Researcher: The target is an archaeal DUF5655 domain-containing protein: MSIDEKSEKLSLSDHLARLSEPARNMLMDIRDYVLSLPSVIEEIRPHRIVYSKGFNMRIFMDIEPAMNMLAVNIKTESRAPPSRILLRSINQLQDLYGMIRKAYEHA

The starting nanobody, numbered sequentially: EVQLVESGGGLVQTGDSLRLSCAASGSPLSSYVVAWFRQAPGKQRELVARVFRTLVTDYADFAKVRFTISRDTAKQTVYLQMSSLRPEDTAVYYCAVKSDGKHYWGQGTQVTVSS

A model of the two together, with the target as the first chain:
């Protein structure tokens, strides 16, 4: 068993365990949405979760979990800086999913 | 662990409405993203609609206007209300839940829309 494999699994579990239940449900739902898109690669790091597309590994989004919220950085335009969105409520998710799809398509 | 049984399919005419049901046992539906997929002969299985743990819904483009997904947690059931049915909606409809990146499927229910 490698340290890297153990760290990545513990890092996701650590992220989930530190979140309030509403934020945890949002993170799990966002993960399920993003991973339903073709050829997405998830990388779980100690402080954030990074999503990239395809063999070119074009990063289009990352999530920085915090106790009661999620900070999401999304690159919806190929030549602009990423947008940063602070998620505190489930009513923000519908707009977020639209932004994720746009970012994925431009990656 | 979770078991899914679809029902409500059948033969209907163009323009009819039909409600599909997906009954779950073994685990609470509120723990999952729950989805309806369909597969017509010779085609790949495609997402129709899904309802997330947070109750946000997501629809395929062809379904956005004519279909509605809903969840009744007390009955452990997810529904797909289909209206203005067309012959191209003819397919086997599958209920699915997603857990840890893996889908768990029901057996499917046939919907046939005659012209």

Modeller: Every structure and effect on binding here is computed, not measured.

Researcher: Take nanobody arginine 50 to alanine and threonine 54 to arginine. Arg50 hydrogen-bonds to target Ser36; Thr54 hydrogen-bonds to target Asp29 and nestles against Asn25, Met26, Ile90 and Leu93. Will this mutant bind worse?

Modeller: Yes, far worse in prediction, with no reliable pose. Arginine may overfill Thr54's niche, though the mutations aren't separated.

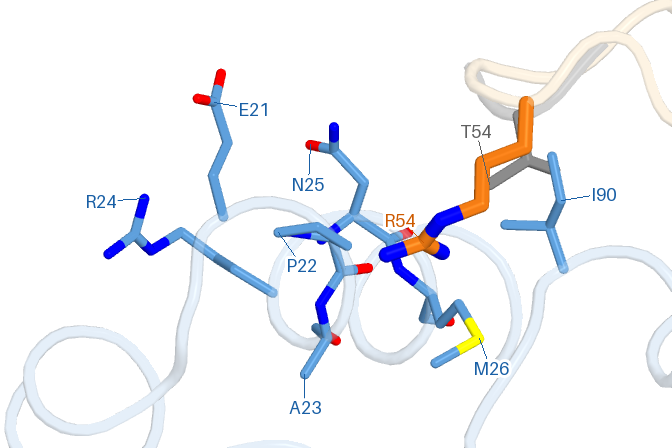
Threonine 54 to arginine, overlaid on the earlier pose near target Asn25, Met26 and Ile90, with the old side chain gray, the new orange and the target blue. Dashes in these pictures mark polar contacts in a single prediction; the text follows the consensus of the predictions, so the two can differ.

Researcher: Phenylalanine 52 to isoleucine, with threonine 54 to lysine. Phe52 rests against target Asp29 and Tyr33. Keep, cut or indifferent?

Modeller: Cut; predicted binding falls sharply and placement is uncertain. Losing the ring and threonine's hydroxyl could both matter.

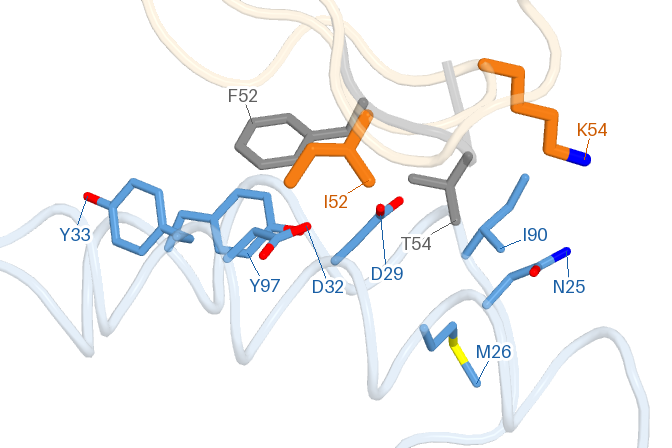
Phenylalanine 52 to isoleucine and threonine 54 to lysine, overlaid near target Met26, Asp29 and Tyr33.

Researcher: Is phenylalanine 52 to valine, with valine 56 to threonine, an upgrade? Val56 touches target Leu93 and Tyr97.

Modeller: No, a large predicted downgrade, without a trustworthy pose. Both mutations remove nonpolar surface that this patch probably needs.

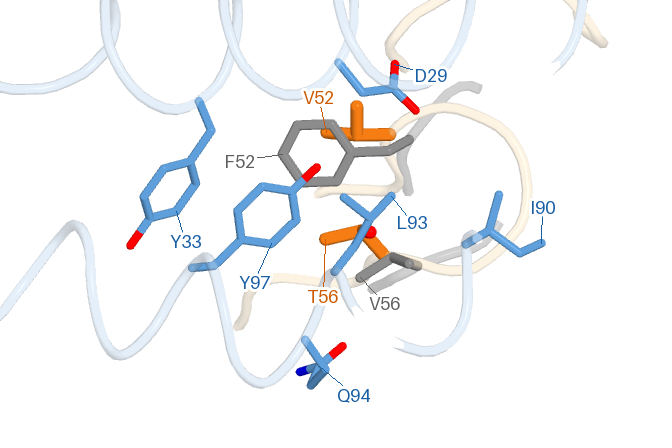
Phenylalanine 52 to valine and valine 56 to threonine, overlaid near target Tyr33, Leu93 and Tyr97.

Researcher: Do leucine 55 to glycine and serine 99 to lysine improve complementarity? Neither original residue consistently touches the target.

Modeller: Yes, modelled binding improves, making this the incumbent. Neither replacement makes steady contact either, so contacts don't explain the gain.

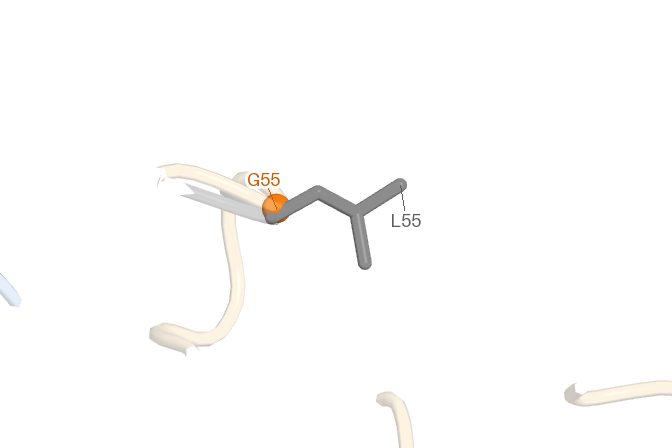
Leucine 55 to glycine, with no target residue close enough to draw.

Researcher: CDR1's Ser31 also lacks steady contact. After serine 31 to asparagine, how does the mutant compare with the incumbent?

Modeller: It is expected to bind comparably, so serine stays. Asparagine doesn't engage the target either.

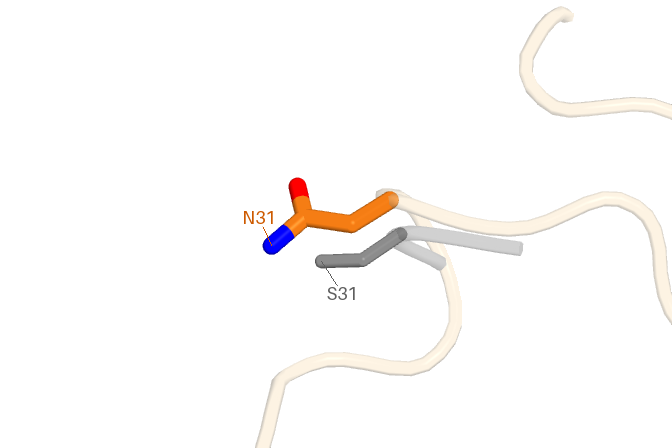
Serine 31 to asparagine, with no target residue within drawing range.

Researcher: Arginine 50 to tyrosine and valine 56 to tryptophan. Arg50 bonds to target Ser36, and Val56 meets Leu93, Gln94 and Tyr97. Gain, loss or no change?

Modeller: A predicted loss. Tyr50 makes no steady contact and Trp56 misses target Leu93. Nanobody Phe52 loses target Tyr33 and Tyr97, and Val33 loses Asp32. Nanobody Asp100 picks up target Arg31 and Asp32, but the bulky rings may disturb the central packing.

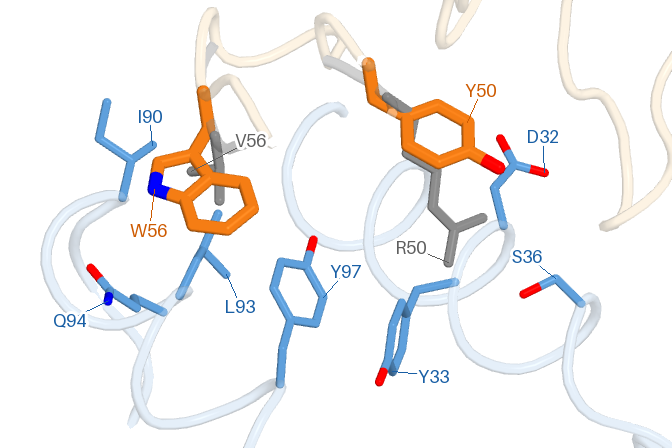
Valine 56 to tryptophan and arginine 50 to tyrosine near target Ser36, Leu93 and Tyr97.

Researcher: Valine 33 to leucine and threonine 57 to glutamate. Val33 leans on target Asp32, and Thr57's backbone hydrogen-bonds to Gln94. Will binding be worse?

Modeller: Yes, it is computed to be worse. Leu33 retains the contact, but Glu57 only grazes target Gln94. The missing bond may contribute.

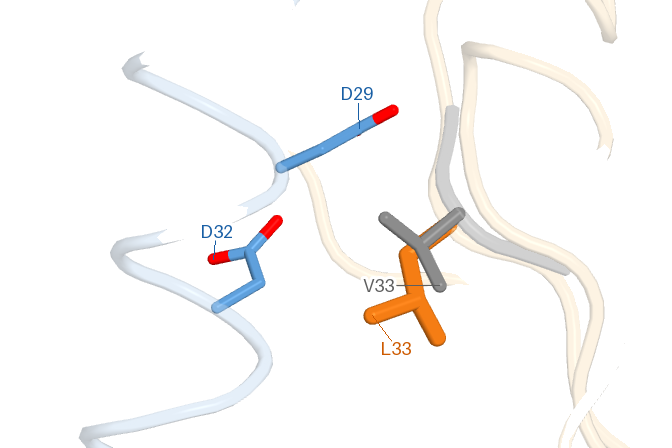
Valine 33 to leucine beside target Asp29 and Asp32.

Researcher: Arginine 53 to asparagine, with threonine 54 to glutamine. Beside Thr54's niche, Arg53 touches target Met28 and forms salt bridges with Asp29 and Asp32. Your call?

Modeller: Cut; predicted binding is far worse, with no dependable pose. Neutral asparagine cannot form salt bridges, and glutamine may fit the niche poorly.

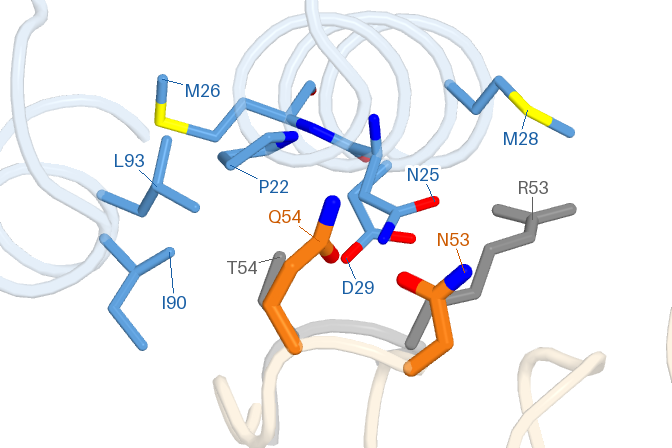
Arginine 53 to asparagine and threonine 54 to glutamine, overlaid near target Met26, Met28 and Asp29.

Researcher: Are valine 34 to threonine and aspartate 58 to leucine an upgrade? Val34 has no steady contact; Asp58 brushes target Tyr33.

Modeller: Yes, a predicted upgrade, and both carry forward. Leu58 settles against target Tyr33 and Tyr97, while Thr34 stays uninvolved. Aromatic rings plausibly suit leucine better than a carboxylate, though that mutation isn't isolated.

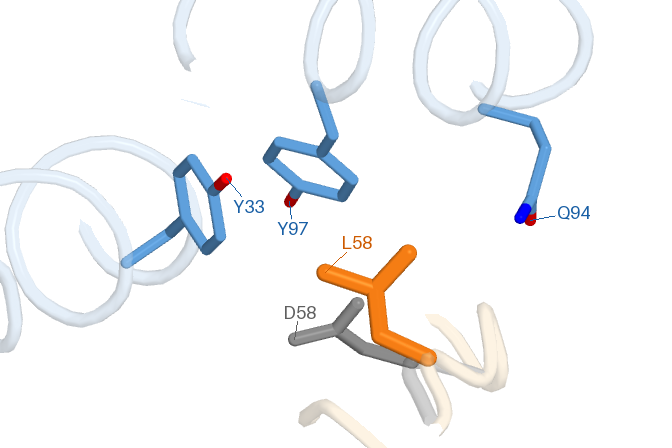
Aspartate 58 to leucine near target Tyr33, Gln94 and Tyr97.

Researcher: Do threonine 54 to isoleucine and valine 56 to methionine improve the fit? Both originals touch target Leu93, and Thr54 bonds to Asp29.

Modeller: No, modelled binding worsens greatly and the pose is unresolved. Isoleucine lacks the hydroxyl, and either larger side chain might crowd the helices.

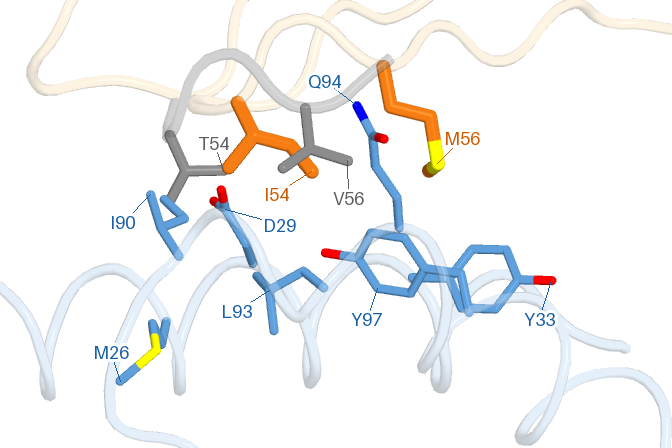
Threonine 54 to isoleucine and valine 56 to methionine near target Asp29, Leu93 and Tyr97.

Researcher: CDR3's Lys98 now just skims target Asp32 and Ser36. How does lysine 98 to leucine compare with the incumbent?

Modeller: It is predicted to bind better and takes over. Leu98 sits against both residues, probably a snugger fit than flexible lysine. Nanobody Asp100 gains a salt bridge to target Arg31 and a backbone hydrogen bond to Asp32, despite their like charges. Nanobody Arg50 loses its bond to target Ser36, and nanobody Asp61 and Lys64 part from target Arg101.

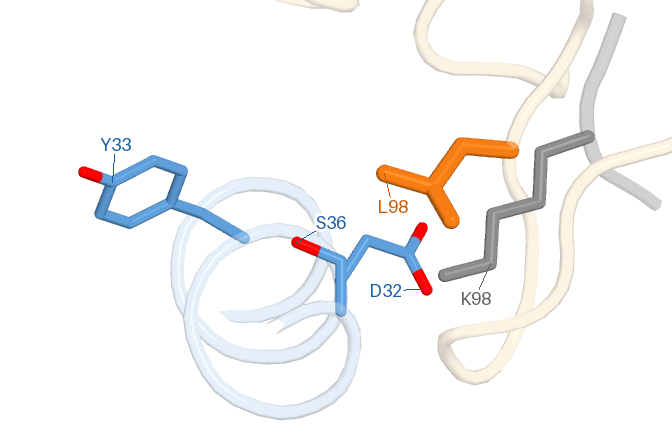
Lysine 98 to leucine beside target Asp32, Tyr33 and Ser36.

Researcher: Phe52 now contacts target Asp29, Tyr33 and Tyr97. Gain, loss or no change from phenylalanine 52 to tyrosine?

Modeller: A large predicted loss. Tyr52 keeps target Asp29 and Tyr97 but loses Tyr33, suggesting the site accommodates an added hydroxyl poorly.

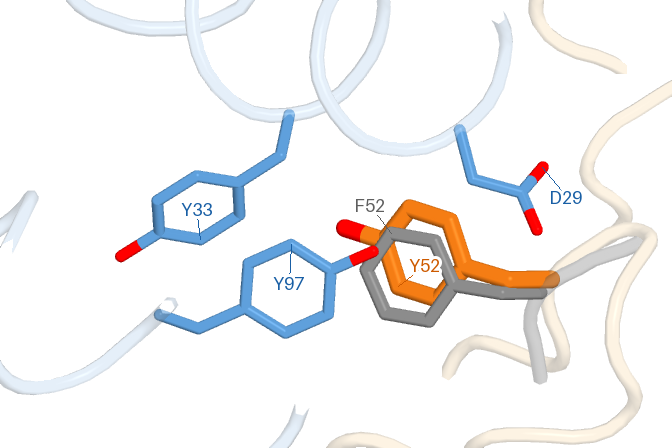
Phenylalanine 52 to tyrosine among target Asp29, Tyr33 and Tyr97.

Researcher: Phenylalanine 52 to valine, with leucine 98 back to lysine, alters the residues against target Tyr33 and Ser36 respectively. Will it bind worse?

Modeller: Yes, much worse in prediction, with no credible pose. The reversion undoes a gain, and valine probably cannot span the ring's contacts.

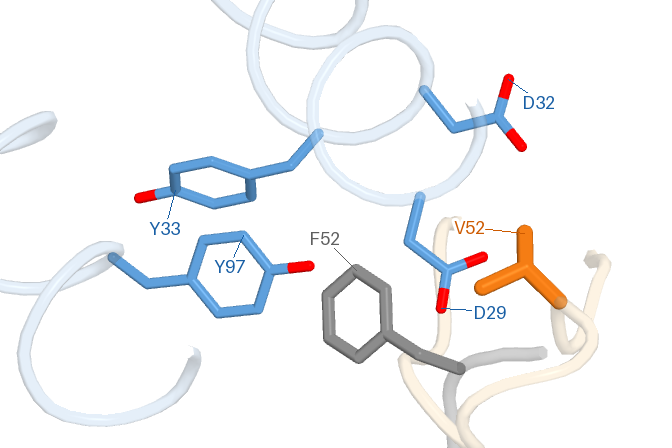
Phenylalanine 52 to valine near target Asp29, Tyr33 and Tyr97.

Researcher: Arg50 now only grazes target Tyr33 and Ser36. Keep, cut or indifferent on arginine 50 to glutamine?

Modeller: Indifferent; computed binding is about flat, so arginine remains. Gln50 brushes target Tyr33, and nanobody Leu98 loses Ser36. Position 50 seems peripheral here.

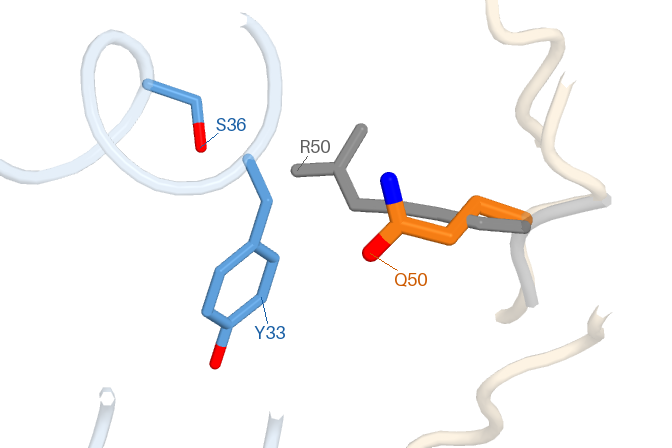
Arginine 50 to glutamine near target Tyr33 and Ser36.

Researcher: Thr54 still fills its niche and bonds to target Asp29. Is threonine 54 to glycine an upgrade?

Modeller: No, a steep predicted downgrade. Only the backbone bond to target Asp29 survives. This lone mutation suggests that threonine's side chain, with its packing and hydroxyl, is an anchor.

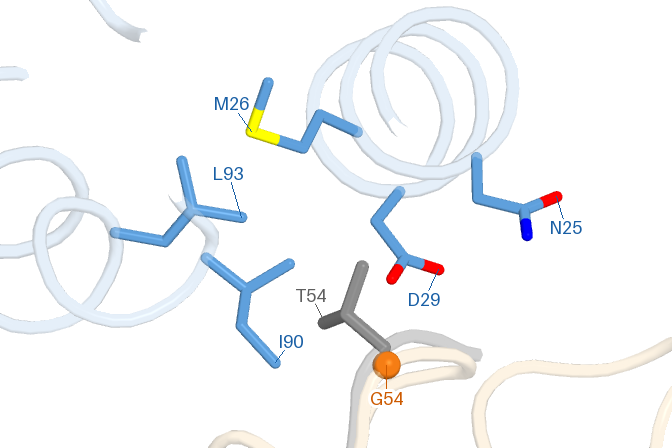
Threonine 54 to glycine near target Asn25, Met26, Asp29, Ile90 and Leu93.

Researcher: Do arginine 50 to phenylalanine and glycine 101 to arginine improve complementarity? Arg50's contacts are marginal; Gly101's backbone bonds to target Asp32.

Modeller: No, predicted binding is about unchanged, and the incumbent stands. Phe50 meets target Tyr33, while the new Arg101 touches target Leu35 and hydrogen-bonds to Val40's backbone. Losing Gly101's bond and nanobody Leu98's packing may offset that.

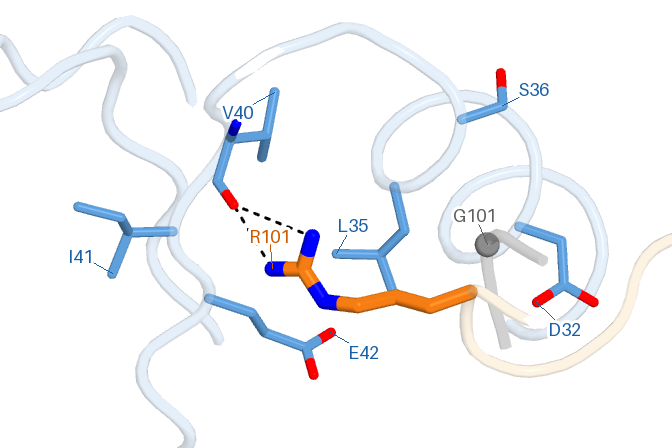
Glycine 101 to arginine near target Asp32, Leu35 and Val40.

Researcher: Valine 33 to tyrosine and leucine 58 to threonine. Val33 now touches target Asp29, and Leu58 lies against target Tyr33 and Tyr97. How does this mutant compare?

Modeller: It is expected to bind far worse. The new tyrosine and nanobody Arg50 both reach target Tyr33, and the tyrosine also meets Asp32. However, Thr58 merely skims target Gln94 and Tyr97, and nanobody Gly101 loses its bond. Crowding and lost leucine packing could both contribute.

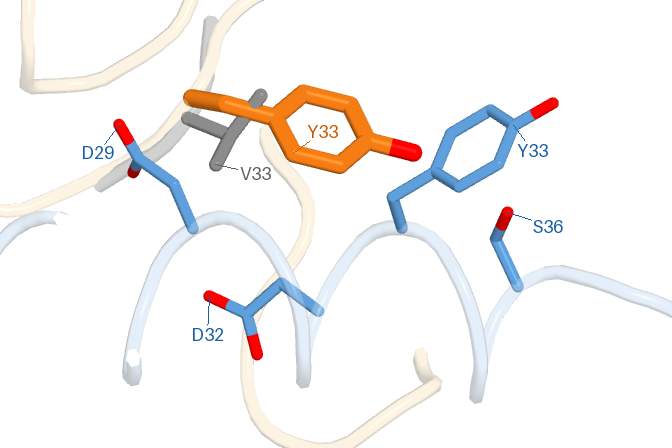
Valine 33 to tyrosine near target Asp29, Asp32, Tyr33 and Ser36.

Researcher: Which design is best overall?

Modeller: The one carrying valine 34 to threonine, leucine 55 to glycine, aspartate 58 to leucine, lysine 98 to leucine and serine 99 to lysine. It has a confidently modelled interface and far better predicted binding than the start: EVQLVESGGGLVQTGDSLRLSCAASGSPLSSYVTAWFRQAPGKQRELVARVFRTGVTLYADFAKVRFTISRDTAKQTVYLQMSSLRPEDTAVYYCAVLKDGKHYWGQGTQVTVSS

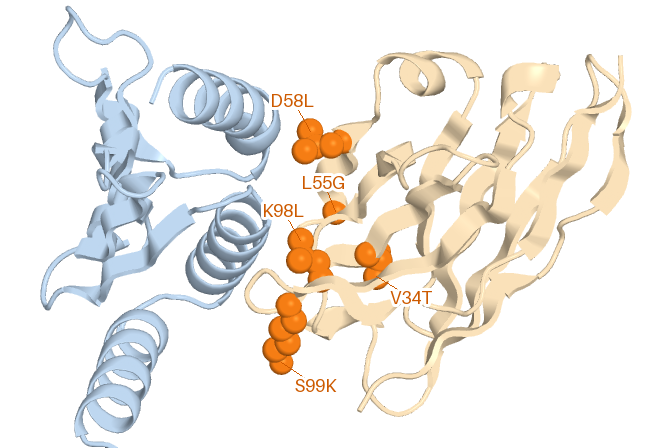
The final complex, with the target pale blue, the nanobody pale orange and the changed side chains as orange spheres.

Researcher: What does this target want from a binder?

Modeller: The predictions favor a closely fitted CDR2. Nanobody Thr54 supplies a small hydroxyl-bearing side chain at target Asp29, and Phe52 a plain aromatic ring against Tyr33 and Tyr97. Arg53's positive charge for the target's aspartates and compact, nonpolar Val56 and Leu58 also look useful, though they were changed only in pairs. In CDR3, leucine is favored at 98, with Asp100 facing target Arg31.

Nanobody position 50 tolerates some variety. Avoid shrinking or enlarging Thr54, shrinking Phe52 or adding a hydroxyl to it, and be wary of extra bulk at 33 and 56.